Antibody variants against topoisomerase 6 subunit A

The antibody covers a helical surface on the catalytic domain of type 2 DNA topoisomerase 6 subunit A from Methanosarcina mazei. Leucine, isoleucine, alanine and tyrosine side chains lie there among polar and often acidic neighbours.

Target sequence: KGDALAREKLLEIAEKIYNQFEEEVVPSVSLPSRTKANLEYSDESDVWVYGDRESERSAKTVKGAFQLLKTTYATDFLINEHLARNRGSTLRELYYISEGWDYAKFKEQGESDRLIEDLEILTSLQREYFHMRPEEDGA

Starting antibody Fv: VH: QVQLVQSGAEVKKPGASVKVSCKASGYTFTDYHMHWVRQAPGQGLEWMGRINPKSGYTKYAPRLQDRVTMTRDTSTSTVYMELSSLRSEDTAVYYCARERYFGVDYWGQGTTVTVSS VL: DVVMTQSPLSLPVTLGQPASISCKSSQSFDGPFSSYSINWFQQRPGQSPRRLIYWQPFRESGVPDRFSGSGSGTDFTLKISRVEAEDVGVYYCMQSFQLPPTFGQGTRLEIK

Folding the sequences together gives this model.
Amino acid sequence: KGDALAREKLLEIAEKIYNQFEEEVVPSVSLPSRTKANLEYSDESDVWVYGDRESERSAKTVKGAFQLLKTTYATDFLINEHLARNRGSTLRELYYISEGWDYAKFKEQGESDRLIEDLEILTSLQREYFHMRPEEDGA
Amino acid sequence: QVQLVQSGAEVKKPGASVKVSCKASGYTFTDYHMHWVRQAPGQGLEWMGRINPKSGYTKYAPRLQDRVTMTRDTSTSTVYMELSSLRSEDTAVYYCARERYFGVDYWGQGTTVTVSS
Amino acid sequence: DVVMTQSPLSLPVTLGQPASISCKSSQSFDGPFSSYSINWFQQRPGQSPRRLIYWQPFRESGVPDRFSGSGSGTDFTLKISRVEAEDVGVYYCMQSFQLPPTFGQGTRLEIK
């Protein structure tokens, strides 16, 4: 149910990135702009969401390339280790897991939080759908 | 509800060309790549290539790339596969199949192409 | 090209008993996306193929839970926990982590 929806959304992201690489197109994803002017209240979900304004994250720059690579590794990890094996991780655990991602490893703890937020936005699903567990300190 | 409907059977002579069509319905045509796979009588499955319906970008099996051409018409949600310089070993059922999740999920009904002298 | 080798090629099974089909690739690919590159298909007599398993272990919608896929590296397995009469047909594995995508030779499943 929720696992199937999360799996489908993450696979769509992974397939889009993979196909852009295979077609030798510079990979990119679009994210809603994270500004107050782009916030809209959703009556359906009773939360604030980002509206129609978007920003592109692409491999055109060195920073963009690393961000997209991190998204690729994280998406693969969430599908294979969380959803396929019914396991979960905290953001701290994800940070340390990223040390095995070569050039895509997170340099600091905040990068894992930002990446998971990006995935929530891209999928329109809360992180619990990807089996992310809450932090010990209530974060 | 997803349907892939292919054109009818063809009988061709060696050296001729064949063009098979595949009309998609029940989904957004340009959002999914389309593959072509063939199956010779009593044999397994052989991938021929794929097309991105949005851009028209194609990739072909290396063994066939000098004889196969794939195109699409977005206004009719139809992909085409043309195989030229036909040989008897090209006798097969030709399938279109929609890409989803690093594979193919829906297949057309198949088009039998018979190449005989 | 990556060669996918299936065994057995012919698999007679007693109704209600388990069945297991092996698929071995000639090489592995251990980067991101590698595990979602294995598909399993069923082709009943006279019909188009039907996907059973994608990005193992995930089952396609509408596929009974008696079908399961597993494996890693170069060794992959499709299992049917209890074979039913409707399972007769030919089963194919497919890899898509390298172009061209390639299929195994097929395993013909029959009821004894």

Numbering runs sequentially along each chain and follows no antibody scheme. However reasonable they look, all structures and outcomes here are computed rather than measured. Each variant is built on and compared with the incumbent, the best design so far.

1. With histidine in place of heavy-chain Phe102 and arginine in place of light-chain Ser35, the variant ranks about level with the start, which stays the incumbent. Phe102 lies against target Leu11, Ala14, Glu15 and Tyr18, whereas histidine keeps only Tyr18. The arginine trades a hydrogen bond to target Asn80 for a salt bridge to Asp76, which may offset the lost packing.

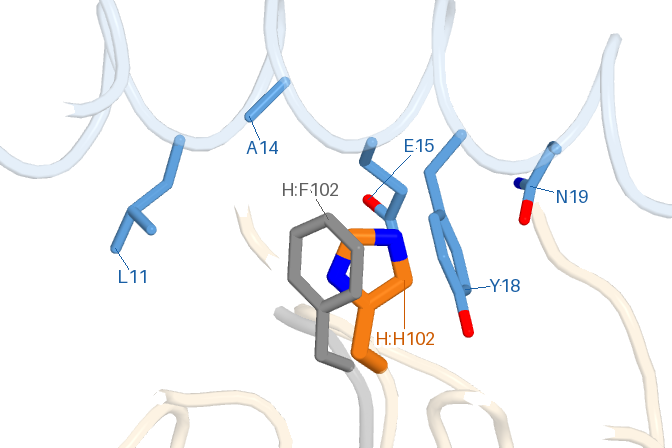
Histidine (orange) in place of heavy-chain Phe102 (gray), with target Leu11, Ala14, Glu15 and Tyr18 in blue. These views use one predicted model apiece and draw its polar contacts as dashes; the text goes by what most predictions agree on, which may be fewer bonds.

2. Glutamine in place of heavy-chain Glu99, leucine in place of light-chain Ser37 and tryptophan in place of light-chain Phe58 leave computed binding about unchanged, and none is kept. Glutamine turns a like-charge encounter with target Glu15 into a hydrogen bond, leucine reaches target Tyr18, and tryptophan exchanges target Ile79 for Leu83. Losses elsewhere, including the bond from light-chain Ser35 to target Asn80, may cancel any benefit.

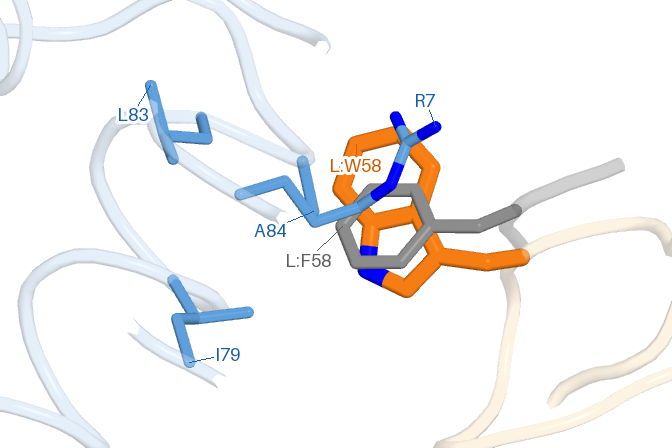
Tryptophan in place of light-chain Phe58, with target Arg7, Ile79, Leu83 and Ala84.

3. Phenylalanine in place of heavy-chain Tyr101 and proline in place of heavy-chain Val104 rank slightly higher, making a new incumbent. Phenylalanine keeps the contacts with target Glu8 and Leu11 and the backbone hydrogen bond to Glu15, so the hydroxyl looks dispensable. Neither valine nor proline steadily touches the target. Proline might stiffen the loop, but the contacts do not explain the gain.

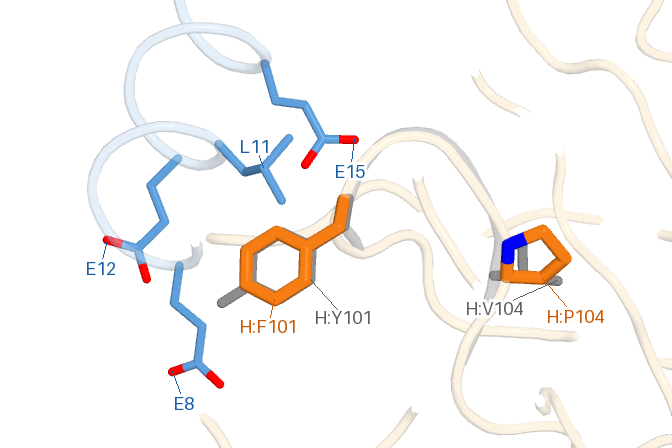
Phenylalanine and proline in place of heavy-chain Tyr101 and Val104, with target Glu8, Leu11 and Glu15.

4. With asparagine in place of heavy-chain Tyr57 and methionine in place of light-chain Pro57, computed binding goes up slightly, and both carry forward. Asparagine still rests on target Glu23 but loses tyrosine's hydrogen bond to the Glu22 backbone. Methionine meets target Ala84, as proline does, so the contacts offer no clear reason.

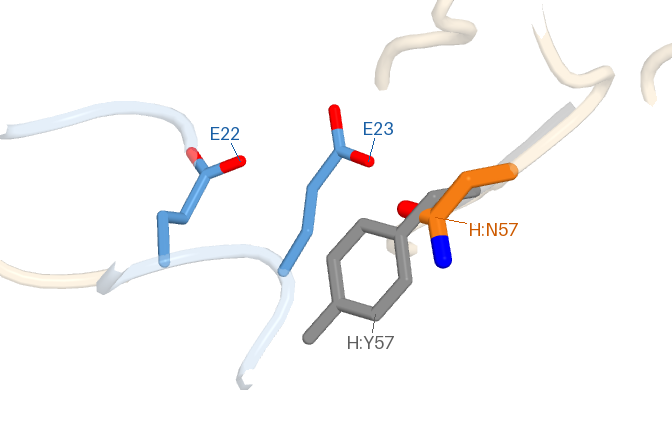
Asparagine in place of heavy-chain Tyr57, with target Glu22 and Glu23.

5. Tyrosine in place of heavy-chain Asn57, glutamine in place of heavy-chain Glu99 and valine in place of light-chain Met57 roughly tie with the incumbent, which stays. Glutamine again hydrogen-bonds to target Glu15, tyrosine sits against Glu23, and valine only grazes Ala84. Heavy-chain Phe102 loses target Leu11, perhaps offsetting the relief of charge repulsion.

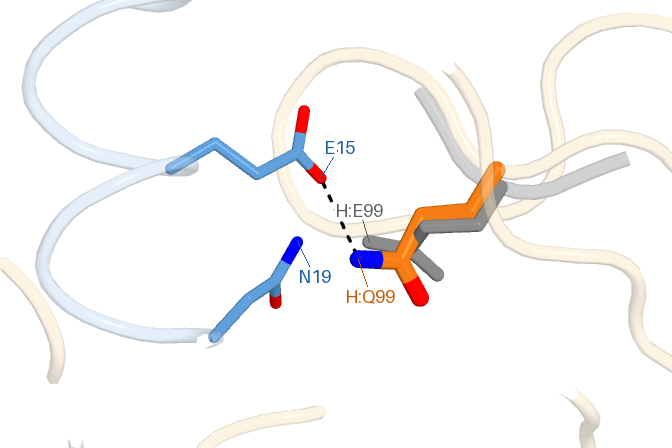
Glutamine in place of heavy-chain Glu99, with target Glu15 and Asn19.

6. Histidine in place of heavy-chain Glu99, leucine in place of heavy-chain Phe101 and phenylalanine in place of light-chain Ser96 make little difference to the ranking and are dropped. Histidine hydrogen-bonds to target Glu15, and leucine preserves the contacts of Phe101, suggesting that a ring is optional there. The new phenylalanine covers target Tyr18, but neighbouring light-chain Phe97 lets go of it.

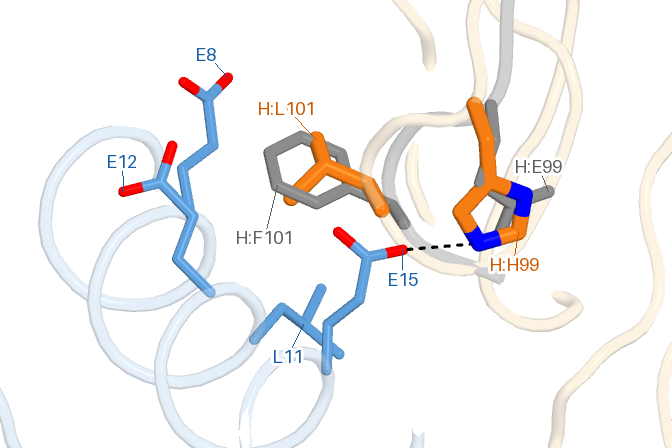
Histidine and leucine in place of heavy-chain Glu99 and Phe101, with target Glu8, Leu11 and Glu15.

7. With tyrosine in place of heavy-chain Asn57 and alanine in place of light-chain Ser37, computed binding holds about steady and the incumbent remains. Tyrosine leans on target Glu23 just as asparagine does, and neither serine nor alanine makes a lasting target contact.

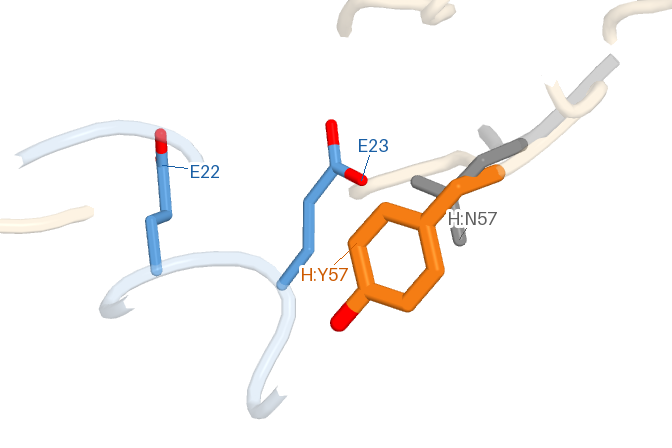
Tyrosine in place of heavy-chain Asn57, with target Glu22 and Glu23.

8. A variant with tyrosine in place of heavy-chain Asn57, glutamine in place of heavy-chain Glu99 and arginine in place of light-chain Tyr36 is expected to be a slightly stronger binder and becomes the incumbent. Glutamine hydrogen-bonds to target Glu15, while the other two positions keep their contacts with target Glu23 and Asn80. Removing a negative charge and adding a positive one plausibly suits this acidic surface, though this variant cannot apportion the credit.

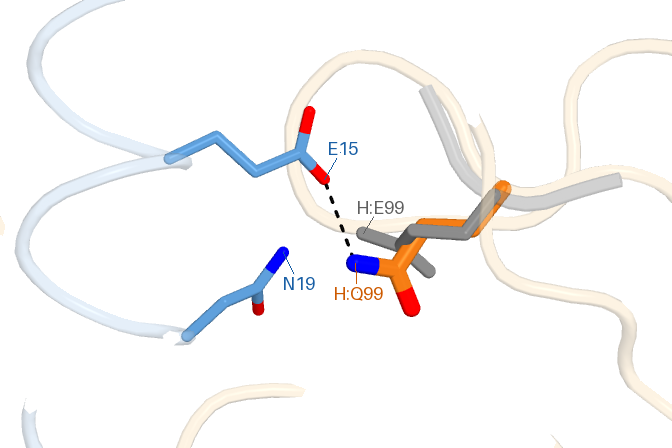
Glutamine in place of heavy-chain Glu99, with target Glu15 and Asn19.

9. With tyrosine in place of light-chain Arg36, computed binding probably goes down, so arginine stays. Both side chains lie against target Asn80. This lone reversal suggests that arginine contributes to the preceding gain, perhaps through longer-range attraction to the target's acidic residues.

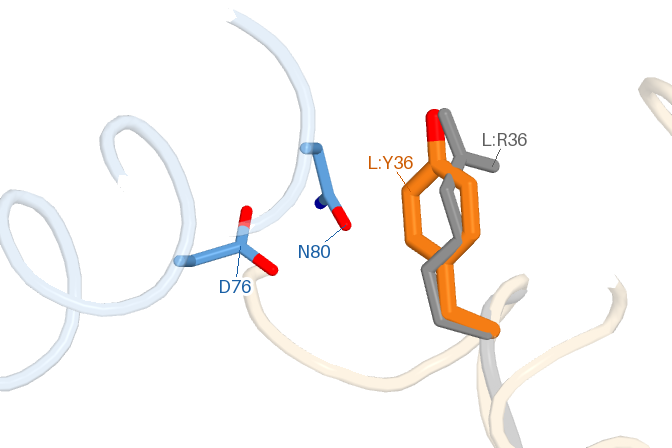
Tyrosine in place of light-chain Arg36, with target Asp76 and Asn80.

10. Glutamate in place of heavy-chain Gln99, asparagine in place of light-chain Arg36 and tryptophan in place of light-chain Phe58 probably rank lower and are not kept. Asparagine hydrogen-bonds to target Asn80, and tryptophan adds target Leu11 and Leu83 to its contacts. However, glutamate again puts a negative charge beside target Glu15, and arginine's positive charge is gone, which together may outweigh the extra packing.

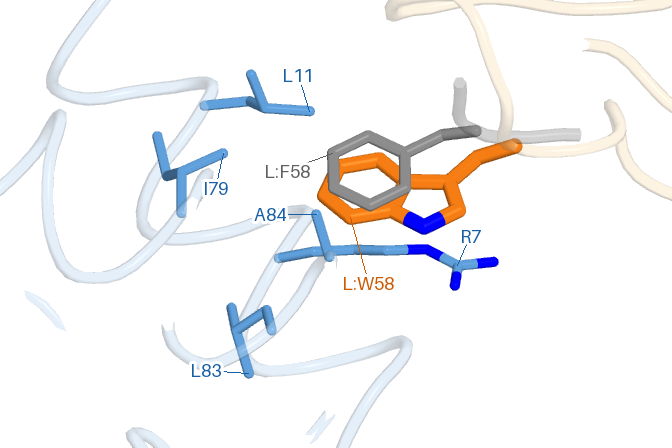
Tryptophan in place of light-chain Phe58, with target Arg7, Leu11, Ile79, Leu83 and Ala84.

11. Valine in place of light-chain Met57 ranks slightly higher and carries forward. Methionine only brushes target Asn80 and Ala84, and valine brushes Ala84 alone. Meanwhile light-chain Trp55 settles against target Asn80, and light-chain Arg36 gains a hydrogen bond to target Tyr18. The benefit may therefore be indirect, with the shorter side chain letting other residues seat better.

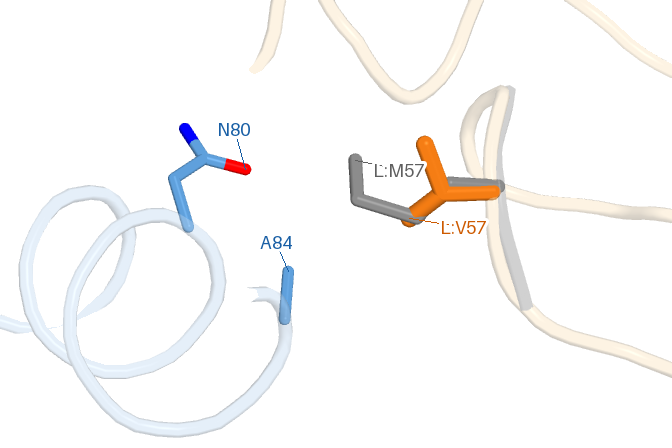
Valine in place of light-chain Met57, with target Asn80 and Ala84.

12. With tyrosine in place of heavy-chain Phe102, histidine in place of light-chain Pro32 and serine in place of light-chain Phe58, the variant is expected to be a far weaker binder and is discarded. Tyrosine keeps the old packing and adds hydrogen bonds to the target backbone. Histidine loses target Thr72 and Asp76, and adjacent light-chain Phe33 loses its backbone bond to Asp76. Serine holds target Arg7 but gives up Ile79 and Ala84. The light-chain losses look the likelier cause, although neither substitution is isolated.

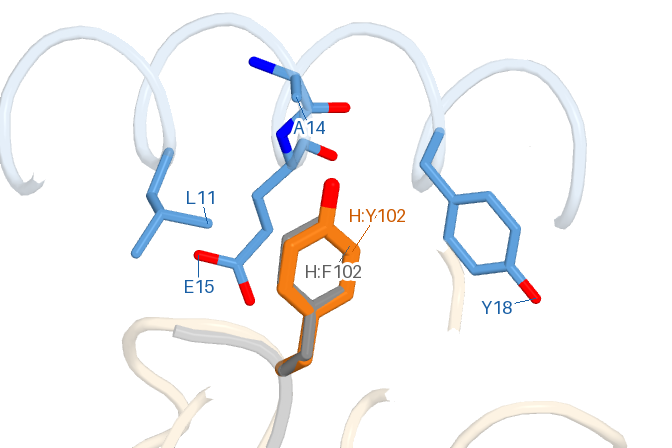
Tyrosine in place of heavy-chain Phe102, with target Leu11, Ala14, Glu15 and Tyr18.

13. Tyrosines in place of light-chain Trp55 and Phe58 send computed binding down, and the incumbent stands. Tyr55 retains target Leu11, Ile79 and Asn80 and adds a hydrogen bond to Asp76. Tyr58 bonds to the backbone of target Ile79 and Ala84 but stops packing against Ile79. Burying hydroxyls on this largely nonpolar patch may cost more than the new bonds repay.

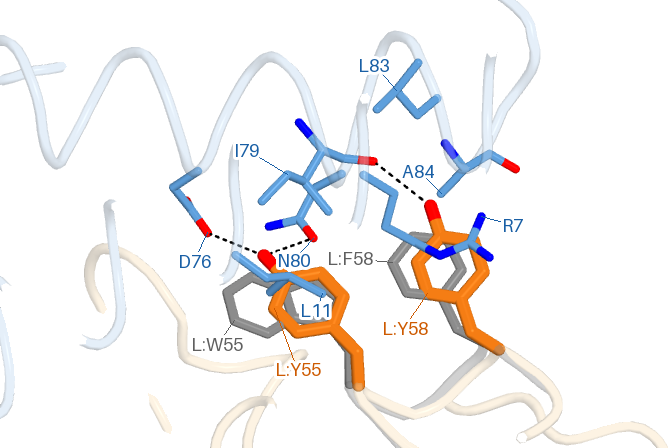
Tyrosines in place of light-chain Trp55 and Phe58, with target Leu11, Asp76, Ile79, Asn80 and Ala84.

14. Histidine in place of heavy-chain Tyr57 and glutamine in place of light-chain Tyr54 leave the ranking much as it is, and neither is adopted. Histidine keeps the contact with target Glu23. Glutamine, at a framework position, loses the hydrogen bond to target Arg7 and scarcely reaches Leu11. Either those contacts matter little or new ones compensate, such as heavy-chain Gln99 bonding to target Asn19.

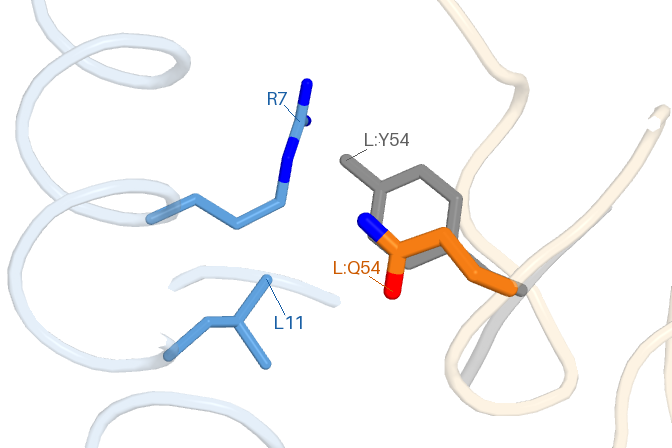
Glutamine in place of light-chain Tyr54, with target Arg7 and Leu11.

15. In the heavy chain, lysine in place of Ser55, glycine in place of Gln99 and tyrosine in place of Phe102 give about the same computed binding, so the incumbent stays. Lysine and glycine make no stable target contact, and tyrosine keeps only target Leu11. Heavy-chain Arg100 forms a salt bridge with target Glu15, which may make up for the lost hydrogen bonds to that residue.

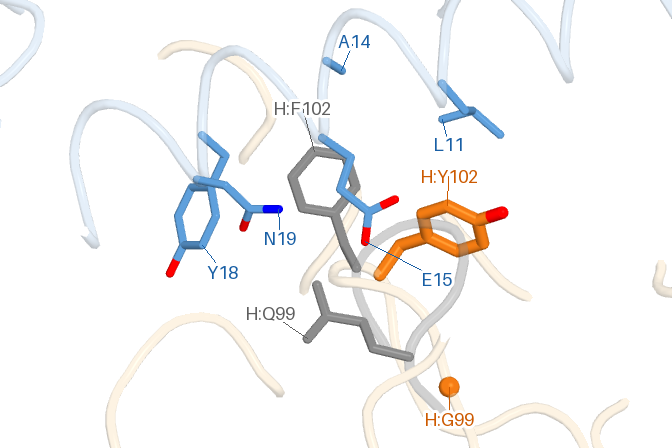
Glycine and tyrosine in place of heavy-chain Gln99 and Phe102, with target Leu11, Glu15 and Tyr18.

16. Aspartate in place of heavy-chain Tyr57 and serine in place of light-chain Val57 rank about even with the incumbent and are not retained. Serine, like valine, just grazes target Ala84. Aspartate brings a negative charge near target Glu22 and Glu23 without an evident penalty, possibly because heavy-chain Lys59 now lies against Glu22.

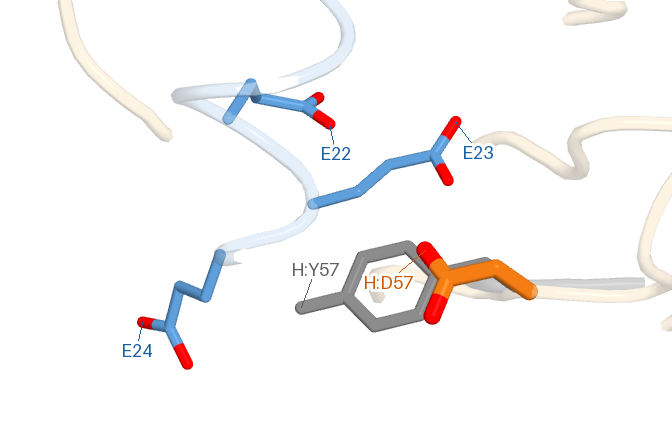
Aspartate in place of heavy-chain Tyr57, with target Glu22, Glu23 and Glu24.

17. With histidine in place of heavy-chain Arg50 and methionine in place of light-chain Phe33, computed binding goes down slightly, and both are dropped. The salt bridge to target Glu22 becomes a hydrogen bond. Methionine keeps phenylalanine's contacts and adds target Tyr18, which light-chain Arg36 releases. Either the lost charge pair or that rearrangement could account for the decline.

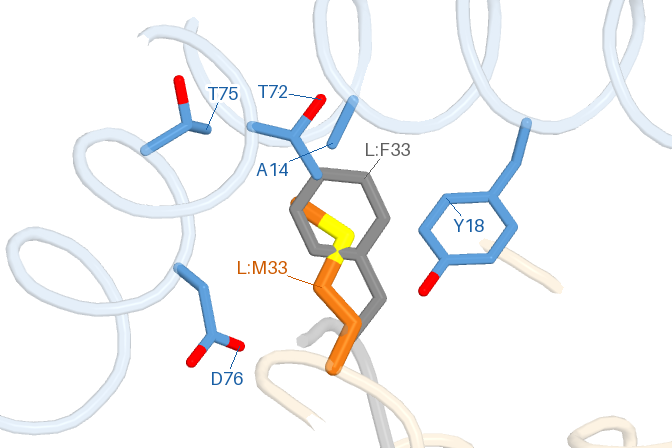
Methionine in place of light-chain Phe33, with target Ala14, Tyr18, Thr72, Thr75 and Asp76.

The best design overall is variant 11: VH: QVQLVQSGAEVKKPGASVKVSCKASGYTFTDYHMHWVRQAPGQGLEWMGRINPKSGYTKYAPRLQDRVTMTRDTSTSTVYMELSSLRSEDTAVYYCARQRFFGPDYWGQGTTVTVSS VL: DVVMTQSPLSLPVTLGQPASISCKSSQSFDGPFSSRSINWFQQRPGQSPRRLIYWQVFRESGVPDRFSGSGSGTDFTLKISRVEAEDVGVYYCMQSFQLPPTFGQGTRLEIK

It differs from the start by heavy-chain Gln99, Phe101 and Pro104 and light-chain Arg36 and Val57. Although each accepted step is slight, it ranks far higher than the start. Its interface is predicted with moderate confidence.

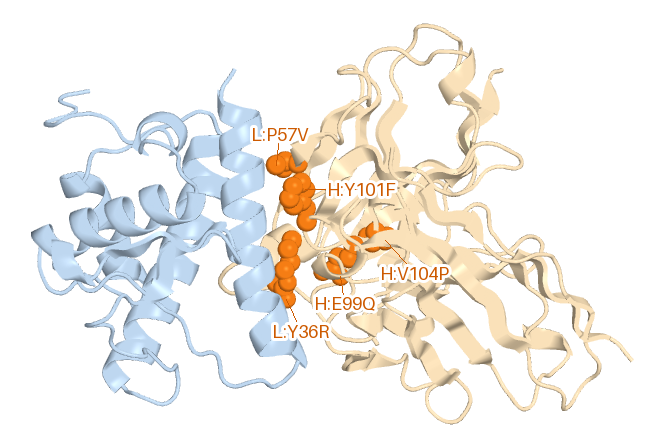
The final complex, with the target pale blue, the antibody pale orange and side chains that differ from the start as orange spheres.

The predictions favor large hydrophobic rings over target Leu11, Ile79 and Ala84, supplied by light-chain Trp55 and Phe58. They also favor keeping light-chain Pro32 and Phe33 against target Thr72 and Asp76. Heavy-chain Phe101 and Phe102 cover the helix from target Glu8 to Tyr18 and bond to Glu15 through their backbones, though other sizeable side chains there can tie in combination.

Near the target's acidic residues, the predictions lean toward positive or neutral partners: arginine at light-chain position 36, heavy-chain Arg50 and Arg100 paired with target Glu22 and Glu8, and, less certainly, glutamine at heavy-chain position 99 facing target Glu15. Valine is slightly preferred to methionine at light-chain position 57, while heavy-chain position 57 accepts varied chemistry. The changes to avoid are removing light-chain Arg36 and, on evidence from combined substitutions, putting more polar side chains at light-chain positions 32, 55 and 58, even when they add hydrogen bonds.